# Reshaping an antibody against a DUF4398 domain

We began with an antibody Fv lying across a largely helical surface of its target, a DUF4398 domain-containing protein from an Acidobacteriota bacterium.

Target sequence: MRTPQTANDEQAERQIRSLIGRAQGTLQNVDYRALSAAARQQYDTARRFITQAENALKIRNYVFARNLADKADTLARQLGK

Starting design: VH: QVQLVQSGAEVKKTGSSVKVSCKASGYTFTDYFIHWVRQAPGQALEWMGHFYPKKGTAKYNDKFKGRVTLTVDRSMSTAYMELSSLRSEDTAMYYCKTQEEIKQYWGQGTMVTVSS VL: DIVMTQSPDSLAVSLGERATINCKSSQSGEEAPFAKTYLTWYQQKPGQPPKLLIYWGSRLYSGVPDRFSGSGSGTDFTLTISSLQAEDVAVYYCQNHEHGIITFGQGTKVEIK

Structure prediction before any mutation:
């Protein structure tokens, strides 16, 4: 039987994974080799935030995971220019 | 649920152009890249290019450079692929697809047959 | 440009047996710390568009049976079907997606022996 807490956690995880997926998909479309050194650092930082968000999900820290996923998505979308 | 619905089959003569549409639903159209892929009968899949609706930018496979134009209509959530100067080897099924694991969906395909 | 080469071109496997498909890239996709996760596997049946099976090298797409798994890194990747079912008869494609460019392997046809 699902509890209200378990259902809320599943919804939070789905939302966070959606952010992670968009960030990752955007980064796949960025030409890393054409980026400046500064932009490569931003790319690498976005990738690290994705990894950290996934790790936070493993320990069910949804507030931290969402914050990291939002940061990853924001950086990735800036690079998708 | 994500859906990509493409326009119907086309029969074209060499030297003409074709424009295939791809109407998207079930996700925020501007947030994701849309890709075009084709497949000649019995052959492997071949990437043609992508369009990023949020930025209004396209990237093309160099093989098609100069012949492919990708556009979108954001108000109708619809992507378009136009291939000009058609050749018989352009006879293929043309697909649109969205990006990645959460939204990676393929349209049903549009058969384009090019004859002399 | 990256070339994706699949092996074998075709594969016949008895029902319930393991099917293994290899995909090799001509270059490493590791230009960034996490580039190795850009590999995707598709299943395509006649007259249908490709269906996503595996993304990021090993992540199973929603609704895909768990008999499918992906592994590998660097230049060498593998799709495994642990127990082949009749509905798994199809052509399988690997795909690299990096730097805004998509490159497909030539496909592997899987049949029942």
């Amino acid at each position: 039987m699902r509890t209200p807490q378990t259902a809320n956690d599943e919804q939070a995880e789905r939302q966070i994974r959606s952010l992670i997926g968009r960030a990752q998909g955007t980064l796949q479309n960025v030409d890393y080799r054409a980026l400046s050194a500064a932009a490569r650092q931003q790319y690498d930082t976005a990738r690290r935030f994705i990894t950290q968000a996934e790790n936070a999900l493993k320990i069910r820290n949804y507030v931290f995971a969402r914050n990291l996923a939002d940061k990853a998505d924001t950086l990735a979308r800036q690079l998708g220019k | 649920q994500v859906q990509l619905v493409q326009s119907g089959a086309e029969v074209k003569k060499t030297g003409s152009s074709v424009k295939v549409s791809c109407k998207a639903s079930g996700y925020t159209f501007t947030d994701y890249f849309i890709h075009w892929v084709r497949q000649a009968p019995g052959q492997a899949l071949e990437w043609m290019g992508h369009f990023y609706p949020k930025k209004g930018t396209a990237k093309y496979n160099d093989k098609f450079k100069g012949r492919v134009t990708l556009t979108v209509d954001r108000s109708m959530s619809t992507a378009y692929m136009e291939l000009s100067s058609l050749r018989s080897e352009d006879t293929a099924m043309y697909y649109c697809k969205t990006q990645e694991e959460i939204k990676q969906y393929w349209g049903q395909g549009t058969m384009v047959t090019v004859s002399s | 440009d990256i070339v994706m080469t699949q092996s074998p071109d075709s594969l016949a496997v008895s029902l319930g047996e393991r099917a293994t498909i290899n995909c090799k890239s001509s270059q490493s996709g590791e230009e960034a710390p996490f580039a190795k996760t850009y590999l995707t596997w598709y299943q395509q049946k006649p007259g249908q568009p490709p269906k996503l099976l595996i993304y990021w090298g090993s992540r199973l797409y929603s609704g895909v049976p768990d008999r499918f798994s992906g592994s590998g890194s660097g230049t060498d990747f593998t799709l495994t079907i642990s127990s082949l079912q009749a509905e798994d008869v199809a052509v399988y494609y690997c795909q690299n997606h990096e730097h805004g460019i998509i490159t497909f392997g030539q496909g592997t046809k899987v049949e029942i022996k």

All structures and effects came from computation, with no experiment behind them. Numbering runs sequentially along each chain; H: and L: mark the binder's heavy and light chains, and unprefixed residues belong to the target.

The heavy chain lay along the target from S18 to N29 and reached its C-terminal end. From the light chain, CDR-L1 met Y43 and R47, CDR-L2 covered I20 and Q24, and CDR-L3 formed hydrogen bonds with Q28 and N29. Each step altered the running best and was compared with it.

## Step 1: H:D31W/L:F34I/L:R59T

With H:D31W/L:F34I/L:R59T, predicted affinity fell far below that of the starting design. H:D31 had formed salt bridges with R22 and R77, L:R59 had paired with E54, and L:F34 had rested against R47 and T51. The variant could not be placed reliably. Losing the charge pairs may have hurt, but no substitution could be singled out.

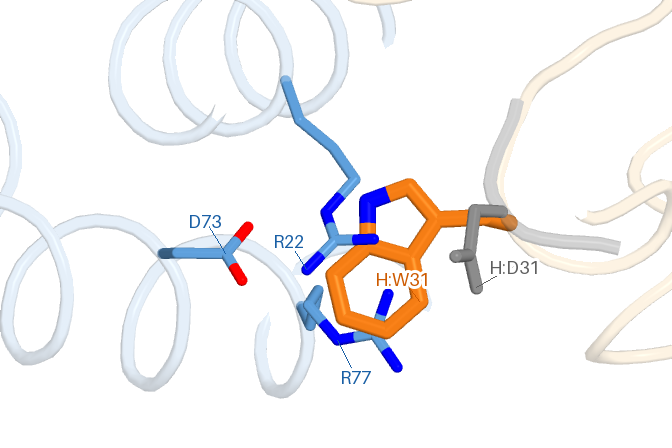
H:D31W on the earlier pose near R22, D73 and R77, with the old side chain gray, the new one orange and target residues blue. In every panel, a dashed line is a polar contact in that particular model; the text follows the consensus of the predictions, so the two can differ.

## Step 2: H:F33Y/H:Y52D/L:P33L

When the binder underwent H:F33Y/H:Y52D/L:P33L, its complex was predicted to form far less readily. H:F33 had covered T26 and N29, H:Y52 had leaned on G80, and L:P33 had grazed D44. No dependable pose emerged. Trading the ring over G80 for a short acid was one possible cause.

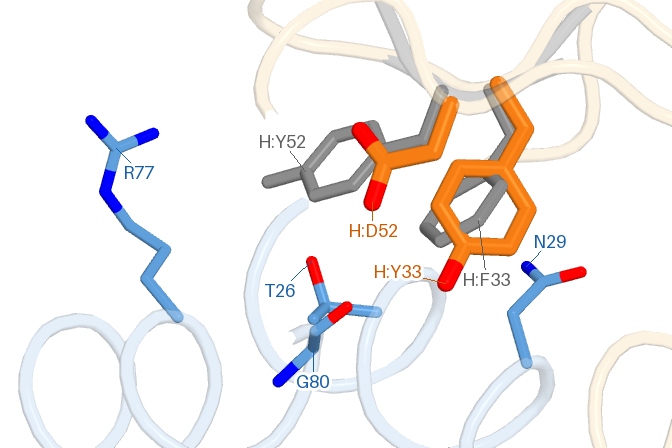
H:F33Y and H:Y52D on the earlier pose, beside T26, N29, R77 and G80.

## Step 3: H:F33S/L:T37D/L:E98Y

In this binder, H:F33S/L:T37D/L:E98Y left predicted binding about the same, so we kept the starting design. The small H:S33 only brushed N29, L:D37 touched R47 without the threonine's hydrogen bond, and L:Y98 grazed Y32. The binder shifted, losing the bond from H:H35 to N29 but gaining bonds from H:Y32 to the S18 backbone and L:Y55 to E54. Gains and losses apparently balanced.

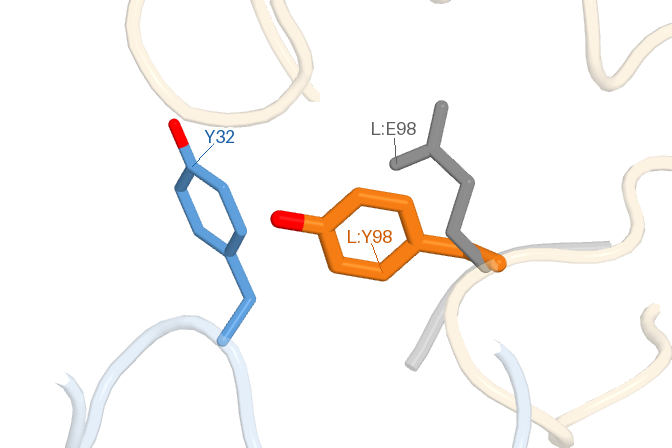
L:E98Y near target Y32, with the old binder laid onto the new pose.

## Step 4: H:F33Y/H:E101D/L:Y61D

After H:F33Y/H:E101D/L:Y61D, predicted affinity was higher, and this became the running best. H:Y33 kept a ring against N29 and added a hydrogen bond to the K81 backbone, which phenylalanine's side chain cannot make. In CDR-H3, H:E101 had rested on G21, whereas the shorter H:D101 hydrogen-bonded to S18. L:61 had no lasting contact either way. The new bonds plausibly helped, though neither was tested alone.

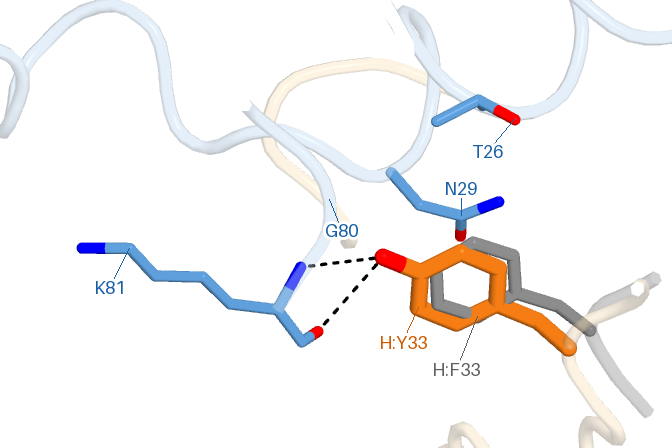
H:F33Y with T26, N29, G80 and K81.

## Step 5: H:Y52D

With H:Y52D alone, computed affinity dropped far below the running best. This CDR-H2 tyrosine lay against G80 and K81, and without it the binder found no convincing placement. In this setting the ring seemed to support the target's C-terminal end, which a small carboxylate could hardly cover.

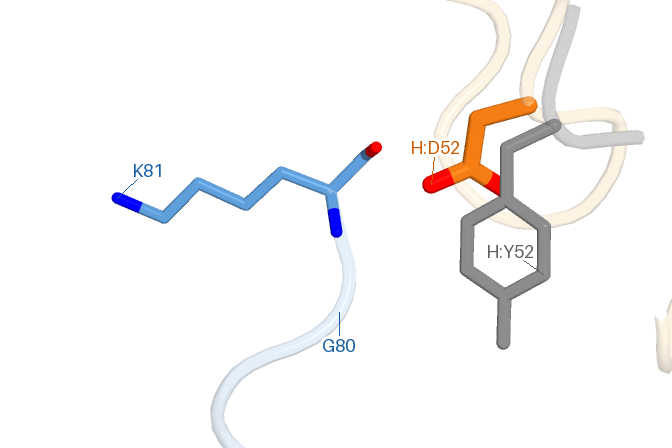
H:Y52D on the earlier pose, next to G80 and K81.

## Step 6: H:Q99S/L:H99K/L:G100Y

Given H:Q99S/L:H99K/L:G100Y, the complex was expected to form much less readily. H:Q99 had only skimmed the target, but L:H99 and L:G100 had both bonded to Q28, backbone to backbone. The resulting pose was too uncertain to read. Glycine allows tight turns and close approaches, so a tyrosine there may have disturbed the loop.

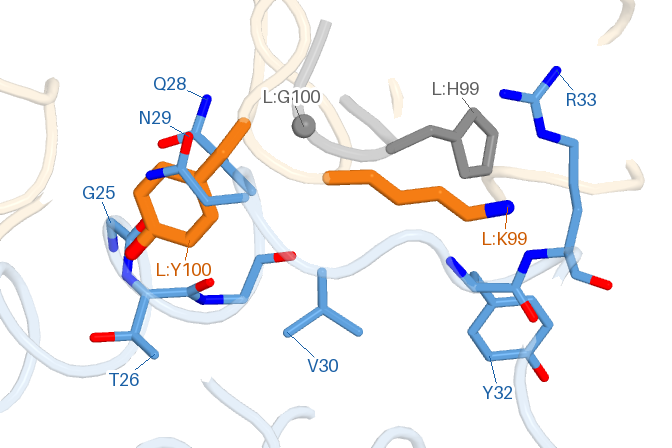
L:H99K and L:G100Y on the earlier pose, among target residues including Q28, N29, Y32 and R33.

## Step 7: H:E100I/L:P33L/L:E98Q

H:E100I/L:P33L/L:E98Q boosted predicted binding, and we carried all three forward. Neither H:100 nor L:33 held a steady contact before or after, and L:98 still just grazed Q28. Elsewhere, H:D101 settled against G21 and R22 and L:T37 against R47, while H:Y32 left R22 and H:H35 lost its bond to N29. The benefit was presumably indirect, perhaps through loop shape or the removal of negative charge.

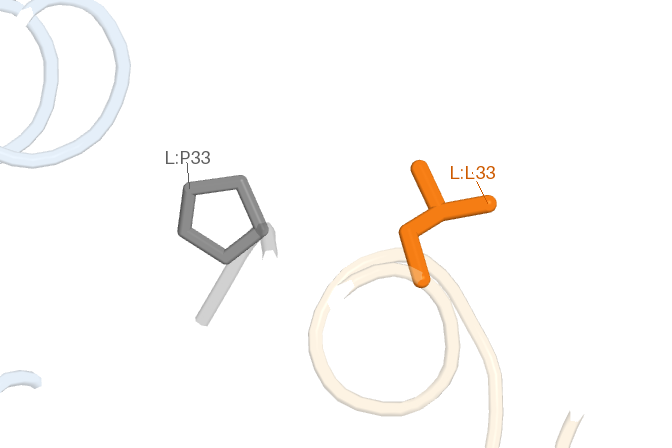
L:P33L, with the old binder laid onto the new pose and no target residue close enough to draw.

## Step 8: H:Y33T/L:W56Q/L:H99I

After H:Y33T/L:W56Q/L:H99I, modelled affinity was much lower. Each substitution removed a ring: H:Y33 from N29, L:H99 from Y32 and R33, and L:W56 from a patch formed by I20, G21, Q24 and E54. No trustworthy pose remained. Losing so much flat contact surface at once was a likely reason.

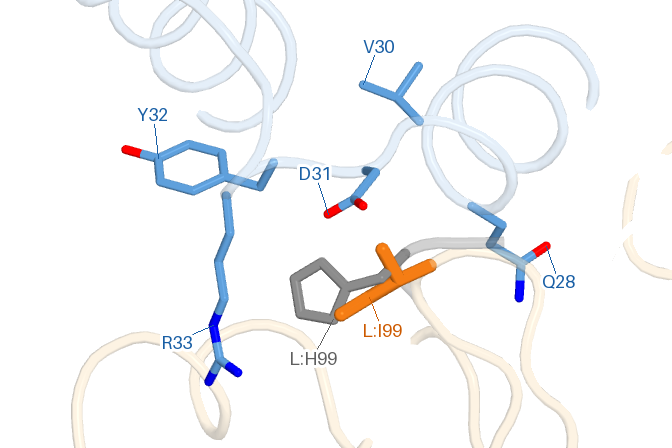
L:H99I beside target Q28, V30, D31, Y32 and R33.

## Step 9: L:Y38P

The single substitution L:Y38P sharply decreased predicted affinity. This CDR-L1 tyrosine had lain against Q28 and R47 while hydrogen-bonding to Y43; proline managed only a glancing contact with Q28. The binder shifted, and neighbouring L:T37 lost its hold on R47. The site seemed to need the ring's reach and hydroxyl, although proline may also have distorted the backbone.

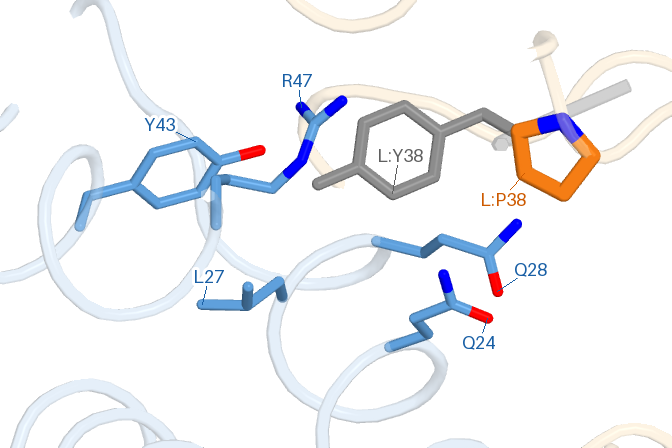
L:Y38P with Q24, L27, Q28, Y43 and R47.

## Step 10: H:Y33N/H:H50L/L:H97S

With H:Y33N/H:H50L/L:H97S, the complex was predicted to form far less readily. All three positions faced N29: H:Y33 leaned on it, H:H50 brushed it, and L:H97 hydrogen-bonded to it while also holding Q28. The variant's placement was unreliable. Serine had been tolerated at H:33 in step 3, so changing the whole surround of N29 may have mattered more than losing that ring.

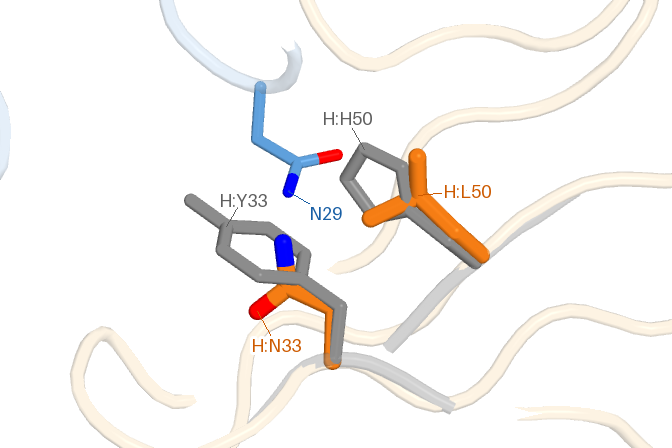
H:Y33N and H:H50L on the earlier pose, around N29.

## Step 11: H:K59W/L:R59K/L:G100E

H:K59W/L:R59K/L:G100E greatly reduced computed binding. H:K59 had formed a salt bridge with target D31, which tryptophan cannot do, while L:R59K kept a positive charge at a position close to R17. L:G100E added both bulk and an acid where glycine had bonded to Q28. With no credible pose, these effects could not be separated.

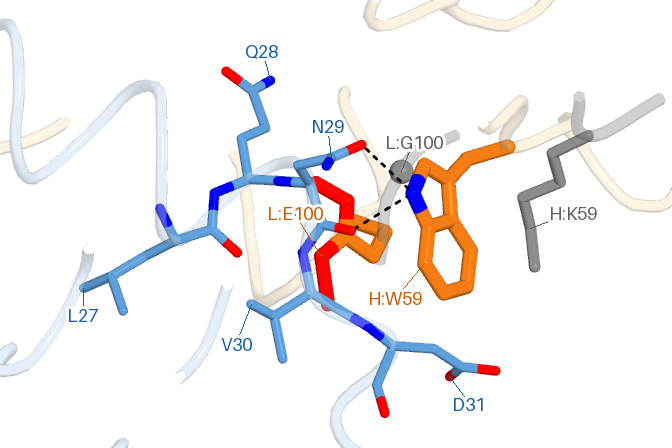
L:G100E and H:K59W along the target from L27 to D31.

## Step 12: L:S58K/L:R59K/L:H99F

After L:S58K/L:R59K/L:H99F, predicted affinity was lower. L:F99 preserved the backbone bond to Q28 and lay against D31, Y32 and R33, so a ring still fitted there. L:K59 no longer rested against R17 but stayed near its like charge, and L:K58 added another positive charge without a steady contact. Repulsion may have contributed, as may the looser fit of L:T37 against R47.

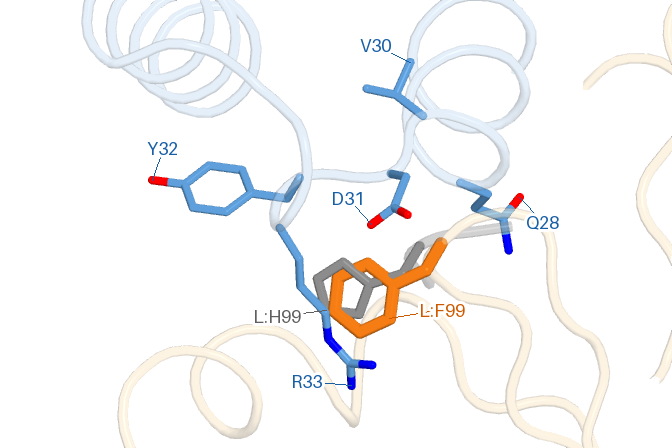
L:H99F with target Q28, V30, D31, Y32 and R33.

## Step 13: H:D101Y/L:W56D/L:H97Y

For H:D101Y/L:W56D/L:H97Y, expected affinity fell far short of the running best. H:Y101 still touched G21 but gave up the bond to S18 and the contact with R22. L:D56 abandoned the tryptophan's broad patch and put an acid near E54. Since L:Y97 retained the bonds to Q28 and N29, the other two substitutions looked the likelier causes.

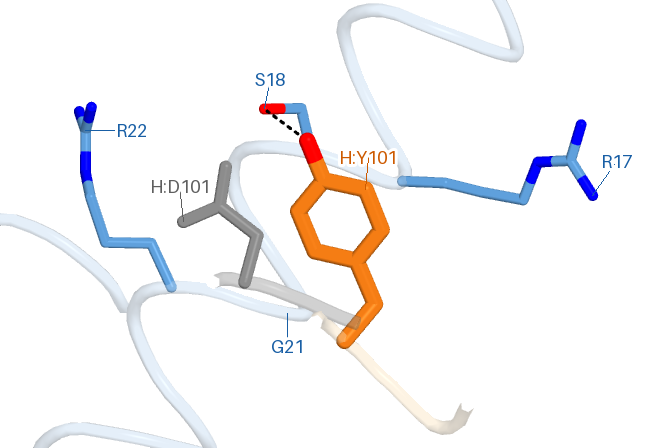
H:D101Y beside R17, S18, G21 and R22.

## Step 14: H:Y52D

When the running best from step 7 underwent H:Y52D, its complex was predicted to form more readily, and we kept the change. Unlike in step 5, the tyrosine no longer held any steady contact, so replacing it apparently cost little. The aspartate made none either, but distant L:H99 gained a hydrogen bond to R33. The contacts did not explain that link. The same substitution had opposite predicted effects in two backgrounds.

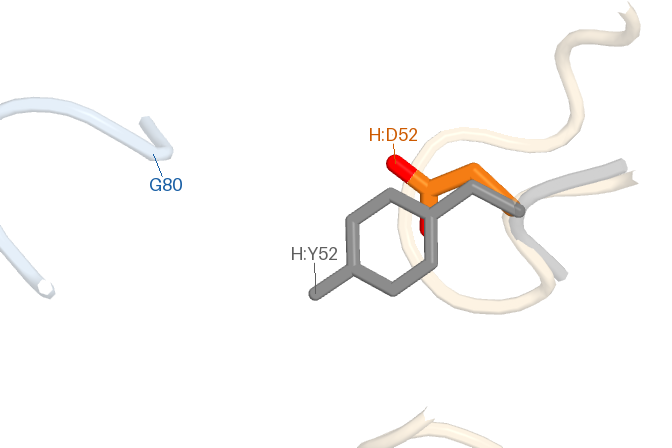
H:Y52D near G80.

## Step 15: L:Q98Y

L:Q98Y strongly reduced predicted binding. The glutamine had grazed Q28, and the tyrosine spread faint contacts from Q28 to R33. CDR-L1 gained interactions, including a salt bridge from L:E30 to R40, but H:K55 lost its backbone bonds to G80 and K81. The ring perhaps favored one edge of the interface at the other's expense. That cost may have depended on context, since step 3 had included this tyrosine without a net loss.

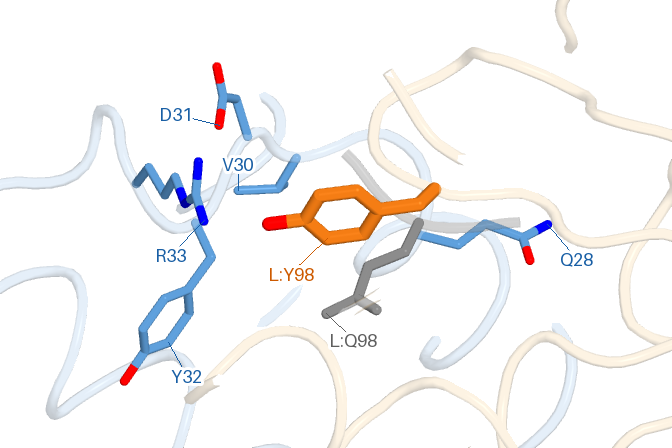
L:Q98Y with target Q28, V30, D31, Y32 and R33.

## Step 16: H:Y33W

After H:Y33W, computed affinity was lower. The larger ring kept the contact with N29 and also reached K81, yet L:H99 lost its hydrogen bond to R33. The added bulk may have nudged the binder enough to cost a polar contact elsewhere.

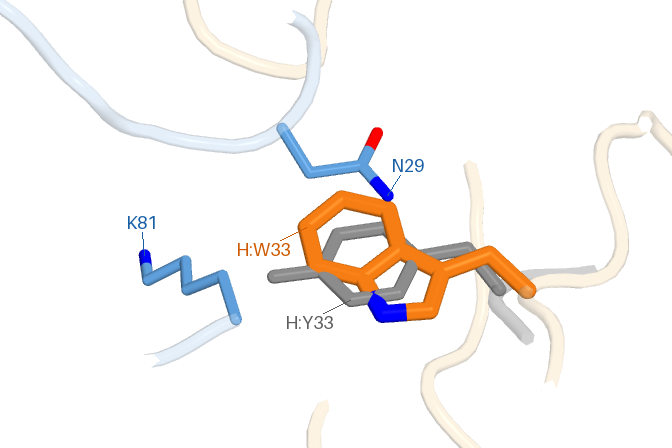
H:Y33W with N29 and K81.

## Step 17: H:Q99S/L:F34I/L:G100H

With H:Q99S/L:F34I/L:G100H, predicted affinity decreased steeply. H:Q99 by now hydrogen-bonded to Q28, probably beyond a serine's reach, and L:F34 lay against R47. L:G100H again put a side chain at the close backbone approach to Q28. No pose could be trusted, as with the other variants replacing this glycine, though each had carried further substitutions.

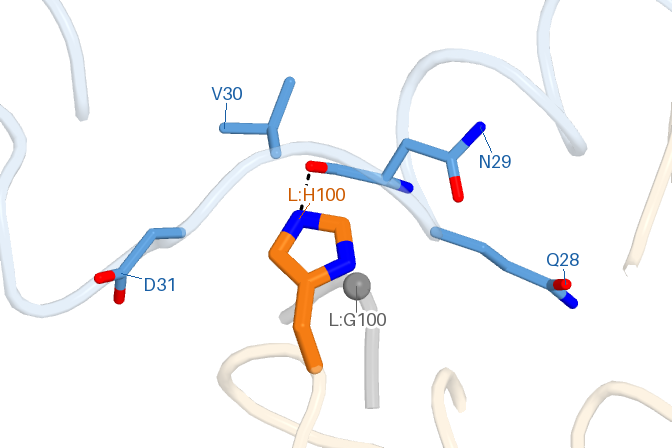
L:G100H beside target Q28, N29, V30 and D31.

## The final design

The overall best came from step 14 and carried H:F33Y/H:Y52D/H:E100I/H:E101D/L:P33L/L:Y61D/L:E98Q. It was predicted to bind far better than the start, with moderate confidence in the modelled interface.

Final design: VH: QVQLVQSGAEVKKTGSSVKVSCKASGYTFTDYYIHWVRQAPGQALEWMGHFDPKKGTAKYNDKFKGRVTLTVDRSMSTAYMELSSLRSEDTAMYYCKTQIDIKQYWGQGTMVTVSS VL: DIVMTQSPDSLAVSLGERATINCKSSQSGEEALFAKTYLTWYQQKPGQPPKLLIYWGSRLDSGVPDRFSGSGSGTDFTLTISSLQAEDVAVYYCQNHQHGIITFGQGTKVEIK

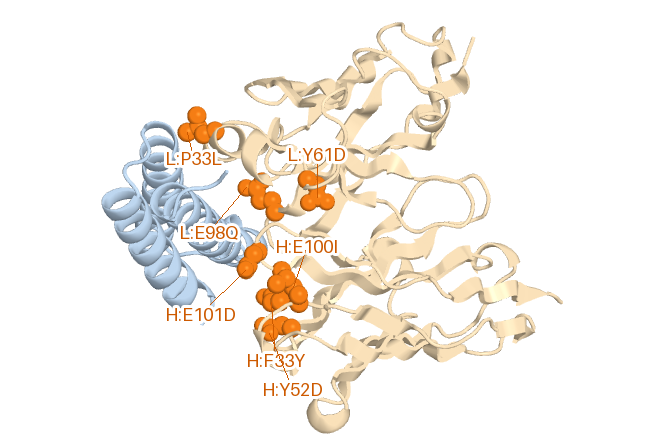
The whole final complex, with the target pale blue, the binder pale orange and side chains that differ from the start as orange spheres.

## What this target wants from a binder

The predictions favored a binder centred on Q28 and N29. The backbones of L:H97, L:H99 and L:G100 held Q28, helped by glutamine at H:99, while L:H97 bonded to N29 and H:Y33 lay against it. Histidine at L:99 offered both a ring and hydrogen bonding toward Y32 and R33.

Around that centre, they favored tyrosine at L:38 for Y43 and R47, supported by L:F34 and L:T37, and a broad ring at L:56 over I20, G21 and Q24. A short acid at H:101 suited S18. At the edges, H:K55 held the backbone of G80 and K81, and salt bridges joined H:K59 to D31, L:E31 to R33 and L:R59 to E54.

Single substitutions argued against proline at L:38 and, in the final background, against tyrosine at L:98 or tryptophan at H:33. Combined ones suggested avoiding bulk at L:100, an acid at L:56 and extra positive charge near R17. Aspartate at H:52 was favored only once the tyrosine there had disengaged, so the predictions reward checking what a residue does in the current pose before replacing it.